Mutating a minibinder against the IS66 accessory protein TnpB

The target is the IS66 family insertion sequence element accessory protein TnpB.

Target sequence: MGIEAVCGAAESKSGMYWVVGASVDFRCGAERLLMQVREVLGRNPLDGSAFVFRNRRSNRIKVLRVDAQGVWLATRRLHEGRFCWVSALEPMASLTRRQFRWLCAGVDWQRLSASLPLEMQV

Starting minibinder sequence: MLTLDEAIDKVDDILFKLYKEKLKADEIAGRLEGNTFVLKVKSGVKASDVFKPMTVQLGDYLANFVVDEENDVLNVIVEPINQ

In silico complex, binder last:
Amino acid sequence: MGIEAVCGAAESKSGMYWVVGASVDFRCGAERLLMQVREVLGRNPLDGSAFVFRNRRSNRIKVLRVDAQGVWLATRRLHEGRFCWVSALEPMASLTRRQFRWLCAGVDWQRLSASLPLEMQV
Amino acid sequence: MLTLDEAIDKVDDILFKLYKEKLKADEIAGRLEGNTFVLKVKSGVKASDVFKPMTVQLGDYLANFVVDEENDVLNVIVEPINQ
């Protein structure tokens, strides 16, 4: 219902899933996140995509989606541990839907992606 | 005046304070509907087993925490005290 609701509502014909490498100061509001998508990352925040951001400690994330109906915002906090993340030097990277769900759930999605060569295509 | 982001953060801070010993994680999703923030909280455990209903004043806003057992979610409605 939480983050999945944001992703489910964002299942538009043009939506993609993006992760932002650099941490963000979450004391800045959603307007700052939208500005970062538009001005710094060069993406249209109104294209139906979902964007995930992390705080400096990587124990909180925010997921943002903007559509014609308005702004959806979700957050997830790990009470212990940290989210697995791409390099902080990566401005933005696309994820598959599976990877996006794994990242937001706090799963070690990078290791899972790397450890499945046995799912061999014949 | 609260933004959606601030409402979510304030509610998350309250939930962290109250439930950090019982939960490994929590998540909040929401949007502004009119002048009311409609928030839904999940924790990875059954909501009725963890959360209790309550009302909290957040400055000029009142936050009502209501357990929705059927949908397994904690609903938090944050609305202005003075309409």

All structures, and all judgments of whether a mutation strengthens, weakens or preserves binding, are computed rather than measured.

The first design makes the mutation F16->D in the binder's first helix, where F16 rests against target residues R77 and H79. Predicted affinity after F16->D is reduced relative to the starting sequence, which remains the parent, the best design so far and the basis for the next. The aspartate finds no lasting partner, and several other contacts disappear, including the salt bridge from binder D13 to target R77. A broad ring probably covers these target side chains better than a short acid can.

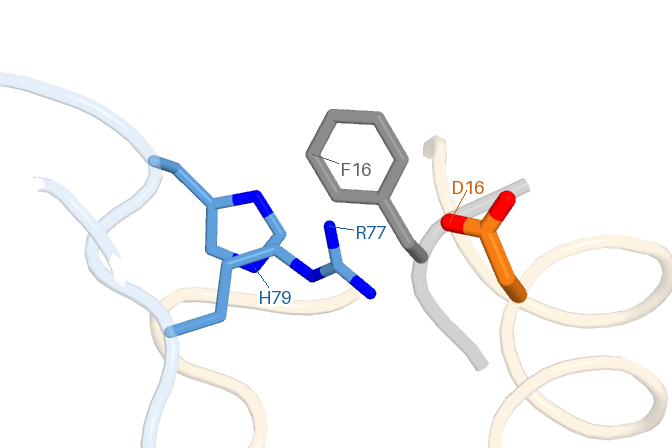
F16->D beside target R77 and H79, with the old side chain in gray, the new one in orange and target residues in blue. Here and below, any dashes link polar atoms that lie close in one sampled model; the text counts only contacts that most of the models share.

G44->D changes a binder loop residue that has no persistent contact with the target. In this variant, recognition of the target is predicted to be better, and it becomes the parent. D44 makes no lasting contact either, although binder K20 gains a backbone hydrogen bond to target H79 and binder K42 leaves target M1. These indirect changes do not clearly explain the gain.

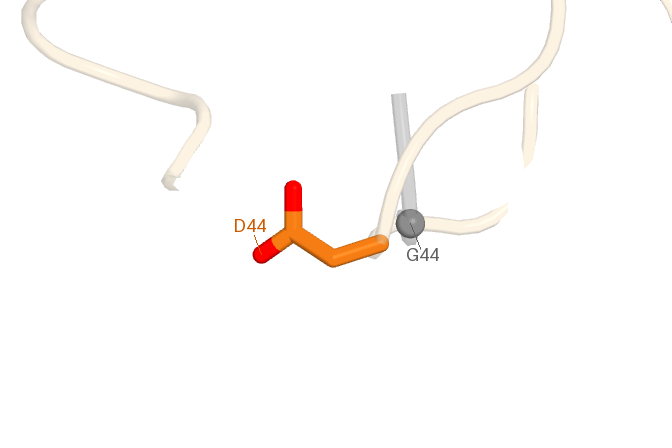
G44->D, with no target residue near enough to be drawn.

L23->I alters a binder loop residue that touches target H79 and hydrogen bonds to it through the backbone. The binder bearing L23->I is expected to engage the target less tightly than the parent does. Isoleucine keeps both interactions, but the bond from binder K20 to H79 is lost. Branching next to the backbone may disturb the shape of the loop.

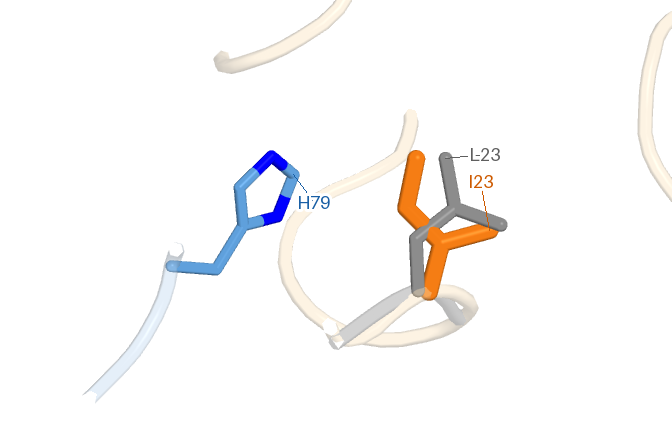
L23->I beside target H79.

E27->D shortens an acid in the binder's first strand. E27 forms a salt bridge with target R76, lies against target I3 and R76, and hydrogen bonds to the I3 backbone. With this mutation, affinity is predicted to increase, and D27 is carried forward alongside D44. The aspartate retains its interactions with R76 and touches target V6 and C7 in place of I3, while binder A29 gains contact with target W72. The shorter side chain may let the strand settle better without giving up the charge pair.

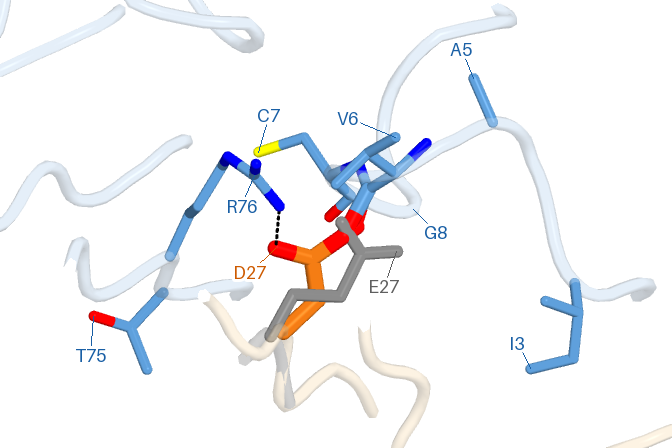
E27->D among target I3, V6, C7 and R76.

I8->Q places a polar side chain in the binder's first helix, where I8 sits against target L73 and T75. With I8->Q in place, computed binding falls sharply. Glutamine still touches L73 and hydrogen bonds to its backbone, but contact with T75 is gone, as is that between binder L4 and target V71. The new bond probably cannot repay the cost of burying an amide where a hydrophobic group had been.

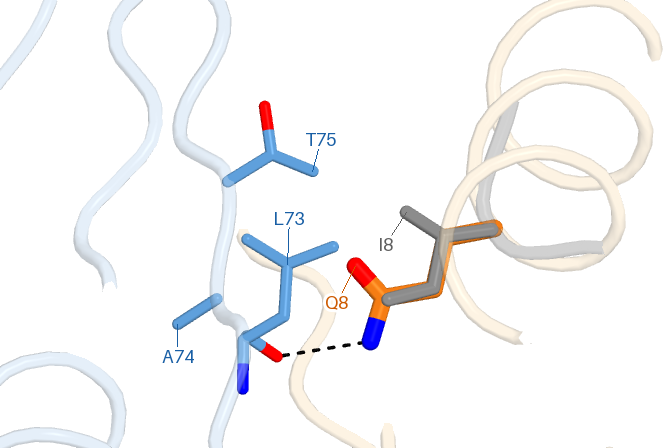
I8->Q beside target L73, A74 and T75.

R31->Q removes a charge from the binder's first strand. R31 forms a salt bridge with target D67 and lies along target Q69 and W72, though it also comes near the like charge of target R65. Modelled binding deteriorates greatly versus the parent. Glutamine keeps only the W72 contact, which suggests that the reach and charge of arginine are worth more than relief from any repulsion by R65.

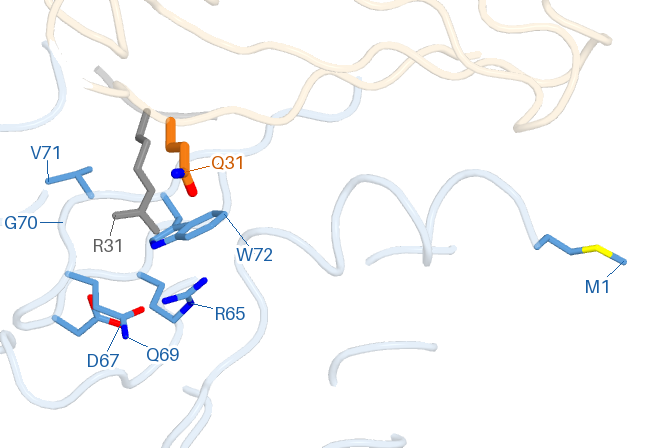
R31->Q near target R65, D67, Q69 and W72.

A25->L enlarges a residue at the start of the same strand, where alanine touches target L78. Affinity for the target after A25->L is predicted to be reduced. Leucine adds contact with target R76, but farther along the strand binder A29 loses target W72 and binder R31 loses its salt bridge with target D67. Bulk at one end may shift the strand enough to loosen the other.

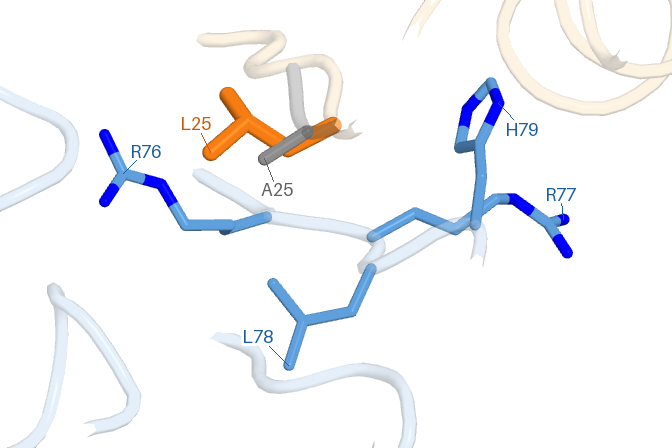
A25->L beside target R76, R77, L78 and H79.

D26->Y changes the next binder residue, which pairs its backbone with that of target R77 and also hydrogen bonds to target H79. In the D26->Y variant, predicted recognition of the target is much poorer. The backbone pairing survives, but the bond to H79 does not, and the side chain of binder L23 no longer rests on that histidine. Tyrosine is probably too long to place a hydrogen bonding group where aspartate does.

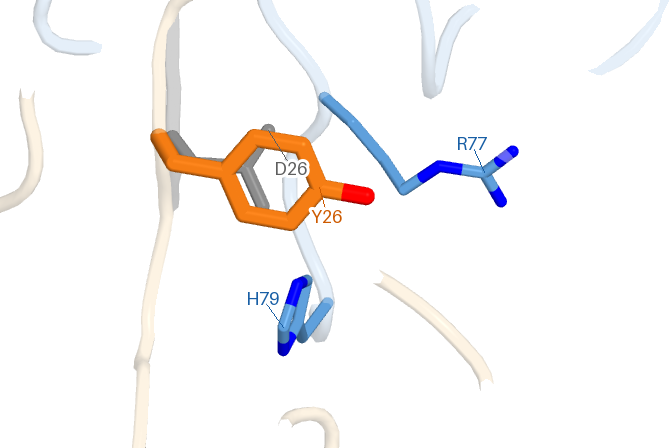
D26->Y beside target R77 and H79.

D9->E lengthens an acid in the binder's first helix that forms salt bridges with target R60 and K62. The binder bearing D9->E is predicted to hold the target less tightly than the parent does. Glutamate pairs with R60 alone. Since the charge is unchanged, the likely cause is geometry, with the extra methylene carrying the carboxylate away from a position that serves both partners.

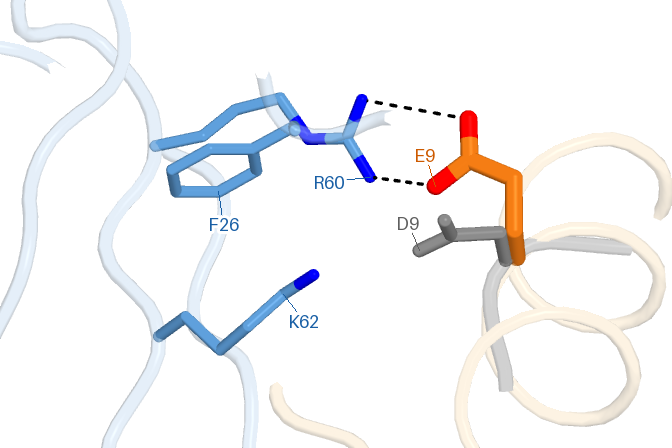
D9->E near target F26, R60 and K62.

D5->Q neutralizes an acid one helical turn earlier, where D5 touches target G29 and L73 and forms a salt bridge with target K62. After this mutation, affinity is expected to decrease steeply. Glutamine hydrogen bonds to the backbone of target F26 and C28 and still touches K62, but the salt bridge and several contacts elsewhere are lost. Neutral hydrogen bonds appear to be a poor substitute for a negative charge beside this basic patch.

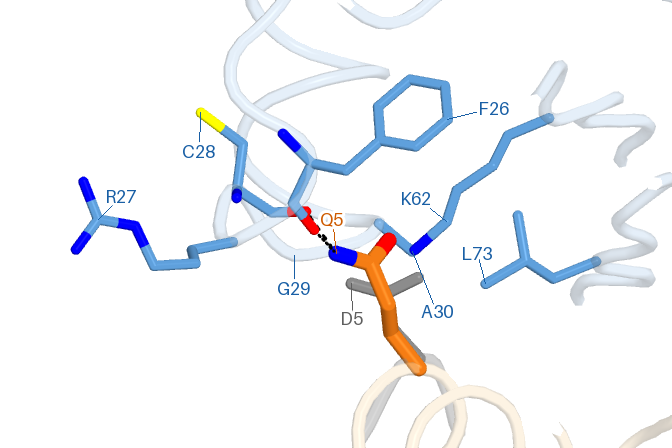
D5->Q among target F26, C28, G29, K62 and L73.

I28->V trims a residue of the binder's first strand that meets target T75 through both its side chain and a hydrogen bond between backbones. With I28->V in place, predicted binding rises, and V28 joins D27 and D44 in the parent. Valine keeps only the backbone bond, while binder D12 now touches T75 and binder D5 hydrogen bonds to the backbone of target A30. The smaller side chain, still well suited to a strand, may give the helix room to seat itself.

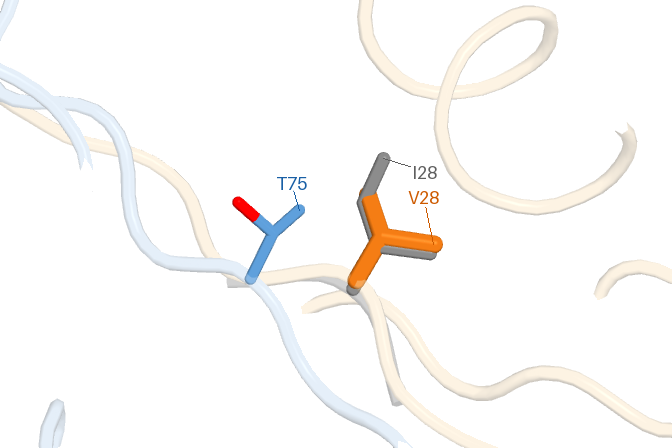
I28->V beside target T75.

F16->W puts a larger ring at the binder helix position that lies against target R77 and H79. Computed binding holds about steady versus the parent, and F16 is retained. Tryptophan touches the same residues, and nothing changes elsewhere. Taken with the aspartate result, this suggests that an aromatic face is useful here but that extra ring area adds little.

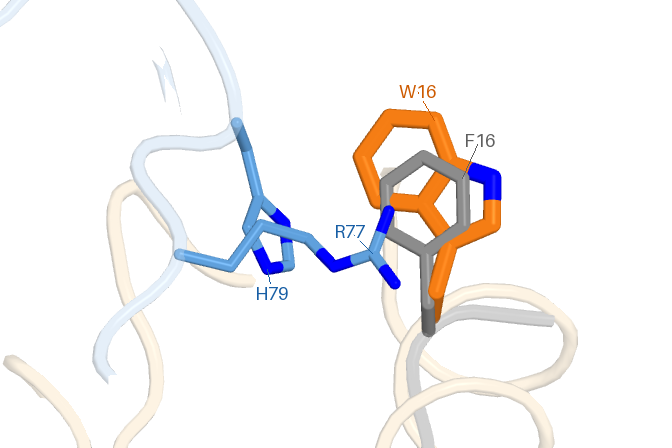
F16->W beside target R77 and H79.

A29->I adds bulk to the binder's first strand, where alanine nestles against target W72 and A74. Predicted affinity after A29->I is greatly reduced. Isoleucine keeps those partners and also reaches target G2, I3 and V6, but binder D27 now lies near the like charge of target E4, and binder R31 loses target Q69. The added contacts may reflect crowding of the target's N-terminal segment rather than a better fit.

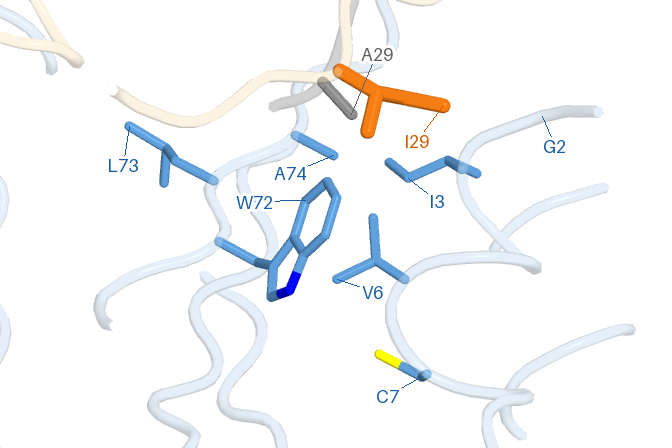
A29->I among target G2, I3, V6, W72 and A74.

A29->V replaces the same alanine, next to target W72 and A74, with a smaller branched residue. In this variant, modelled recognition is poorer than in the parent, though the drop is less than with isoleucine. Valine adds contact with target V6, while binder D5 loses its salt bridge with target K62. The penalty grows with side chain size, as would be expected if space here is tight.

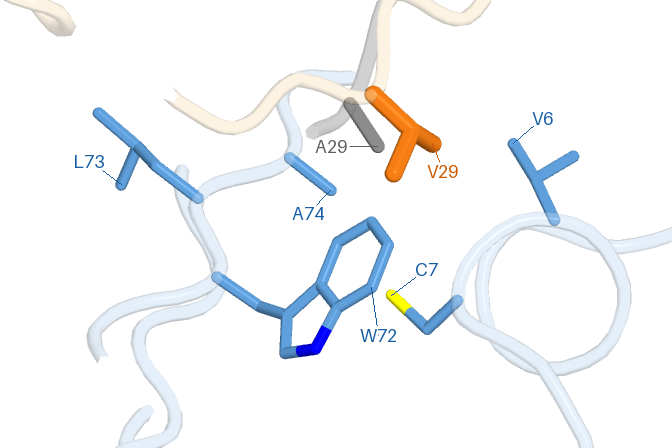
A29->V among target V6, W72 and A74.

L23->A cuts back the binder loop leucine whose side chain and backbone both meet target H79. The binder bearing L23->A is predicted to engage the target about as tightly as the parent does, and the mutation is not adopted. Alanine loses the side chain contact but keeps the backbone hydrogen bond. The backbone therefore seems to matter most here, consistent with isoleucine's penalty arising from its shape.

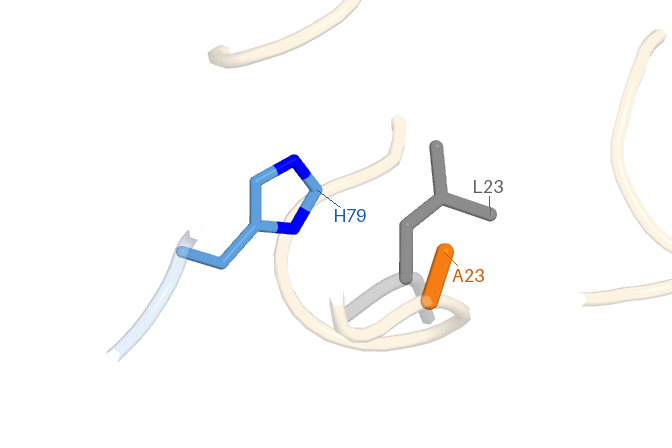
L23->A beside target H79.

G30->W introduces a large side chain in the binder's first strand, where glycine hydrogen bonds to target L73, backbone to backbone. With this mutation, affinity is expected to decrease severely. The variant cannot be placed reliably on the target, so its contacts are unknown. There may simply be no room for an indole where the strands pair.

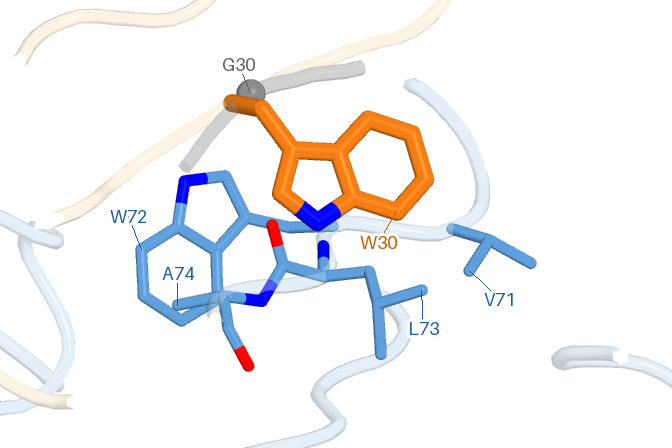
G30->W laid onto the parent's pose, near target V71, W72, L73 and A74.

G30->P puts proline at this same point of pairing with target L73. With G30->P in place, predicted binding falls far below the parent's, and again no dependable arrangement of the complex emerges. Proline lacks an amide hydrogen and restricts the backbone, either of which could disrupt strand pairing.

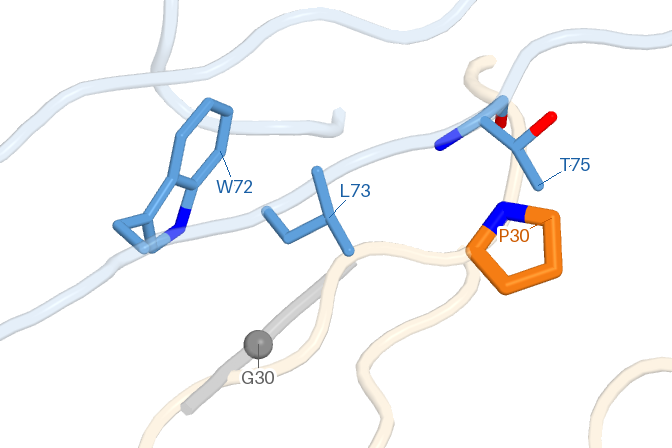
G30->P laid onto the parent's pose, near target W72, L73 and T75.

G30->M gives the binder position opposite target L73 a flexible, unbranched side chain. Computed binding deteriorates drastically versus the parent, and the binder's placement is uncertain. Methionine has an ordinary backbone, so the simplest reading of all three replacements is that this site needs the small size or conformational freedom of glycine.

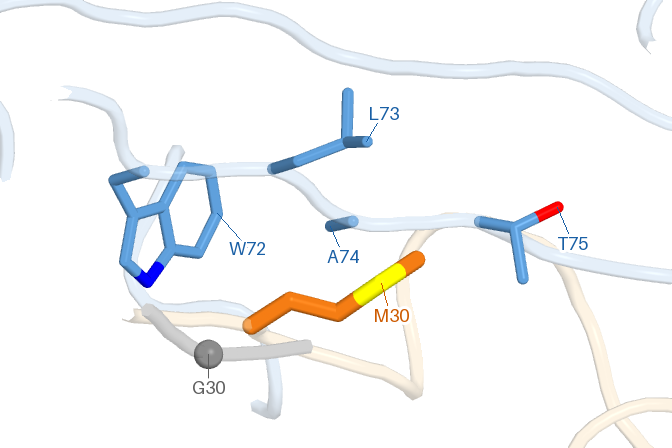
G30->M laid onto the parent's pose, near target W72, L73, A74 and T75.

R31->H replaces the binder arginine that pairs with target D67 and lies along target Q69 and W72. Affinity after R31->H is predicted to be reduced. Histidine touches only W72, and binder D5 also loses its salt bridge with target K62. Like glutamine, histidine probably lacks the length and charge to engage D67, although the contacts do not explain why its penalty is milder.

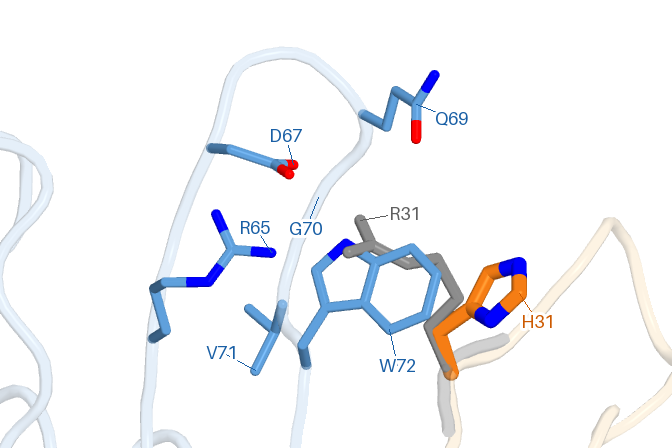
R31->H near target R65, D67, Q69 and W72.

The best design overall combines G44->D, E27->D and I28->V. It is predicted to bind far better than the starting minibinder, and its interface is modelled with confidence.

Final sequence: MLTLDEAIDKVDDILFKLYKEKLKADDVAGRLEGNTFVLKVKSDVKASDVFKPMTVQLGDYLANFVVDEENDVLNVIVEPINQ

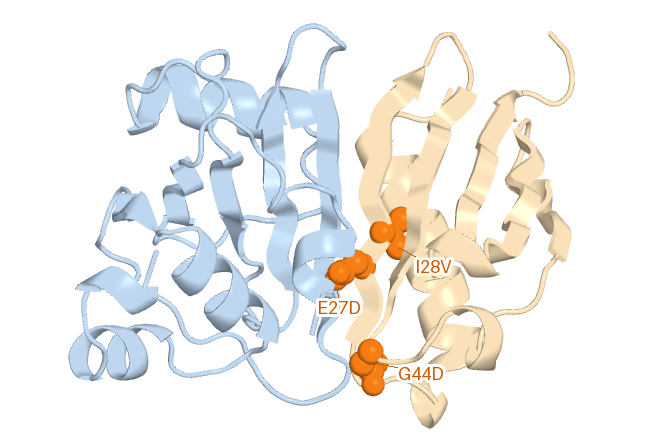
The final complex, with the target in pale blue, the binder in pale orange and the side chains from E27->D, I28->V and G44->D as orange spheres.

The predictions favor a binder that lays a strand along the target's own, with binder K24, D26, V28 and G30 bonding to the backbones of target H79, R77, T75 and L73. Compact side chains suit most of this stretch: alanine at 25 and 29, valine at 28 and especially glycine at 30. Its polar anchors are aspartate at 26 for target H79, aspartate at 27 for target R76 and arginine at 31 for target D67.

On the binder helix, the predictions favor aspartates at 5 and 9, which together with the untested D12 and D13 face target R60, K62 and R77. They also favor a hydrophobic residue at 8 against target L73 and T75, and an aromatic one at 16 against target R77 and H79. In the binder loops, position 23 accepts leucine or alanine better than isoleucine, and aspartate at 44 helps for reasons that remain unclear. The changes to avoid are adding bulk along the paired strand, removing or displacing paired charges, and making the helix's hydrophobic contacts polar, even when the replacement gains contacts of its own.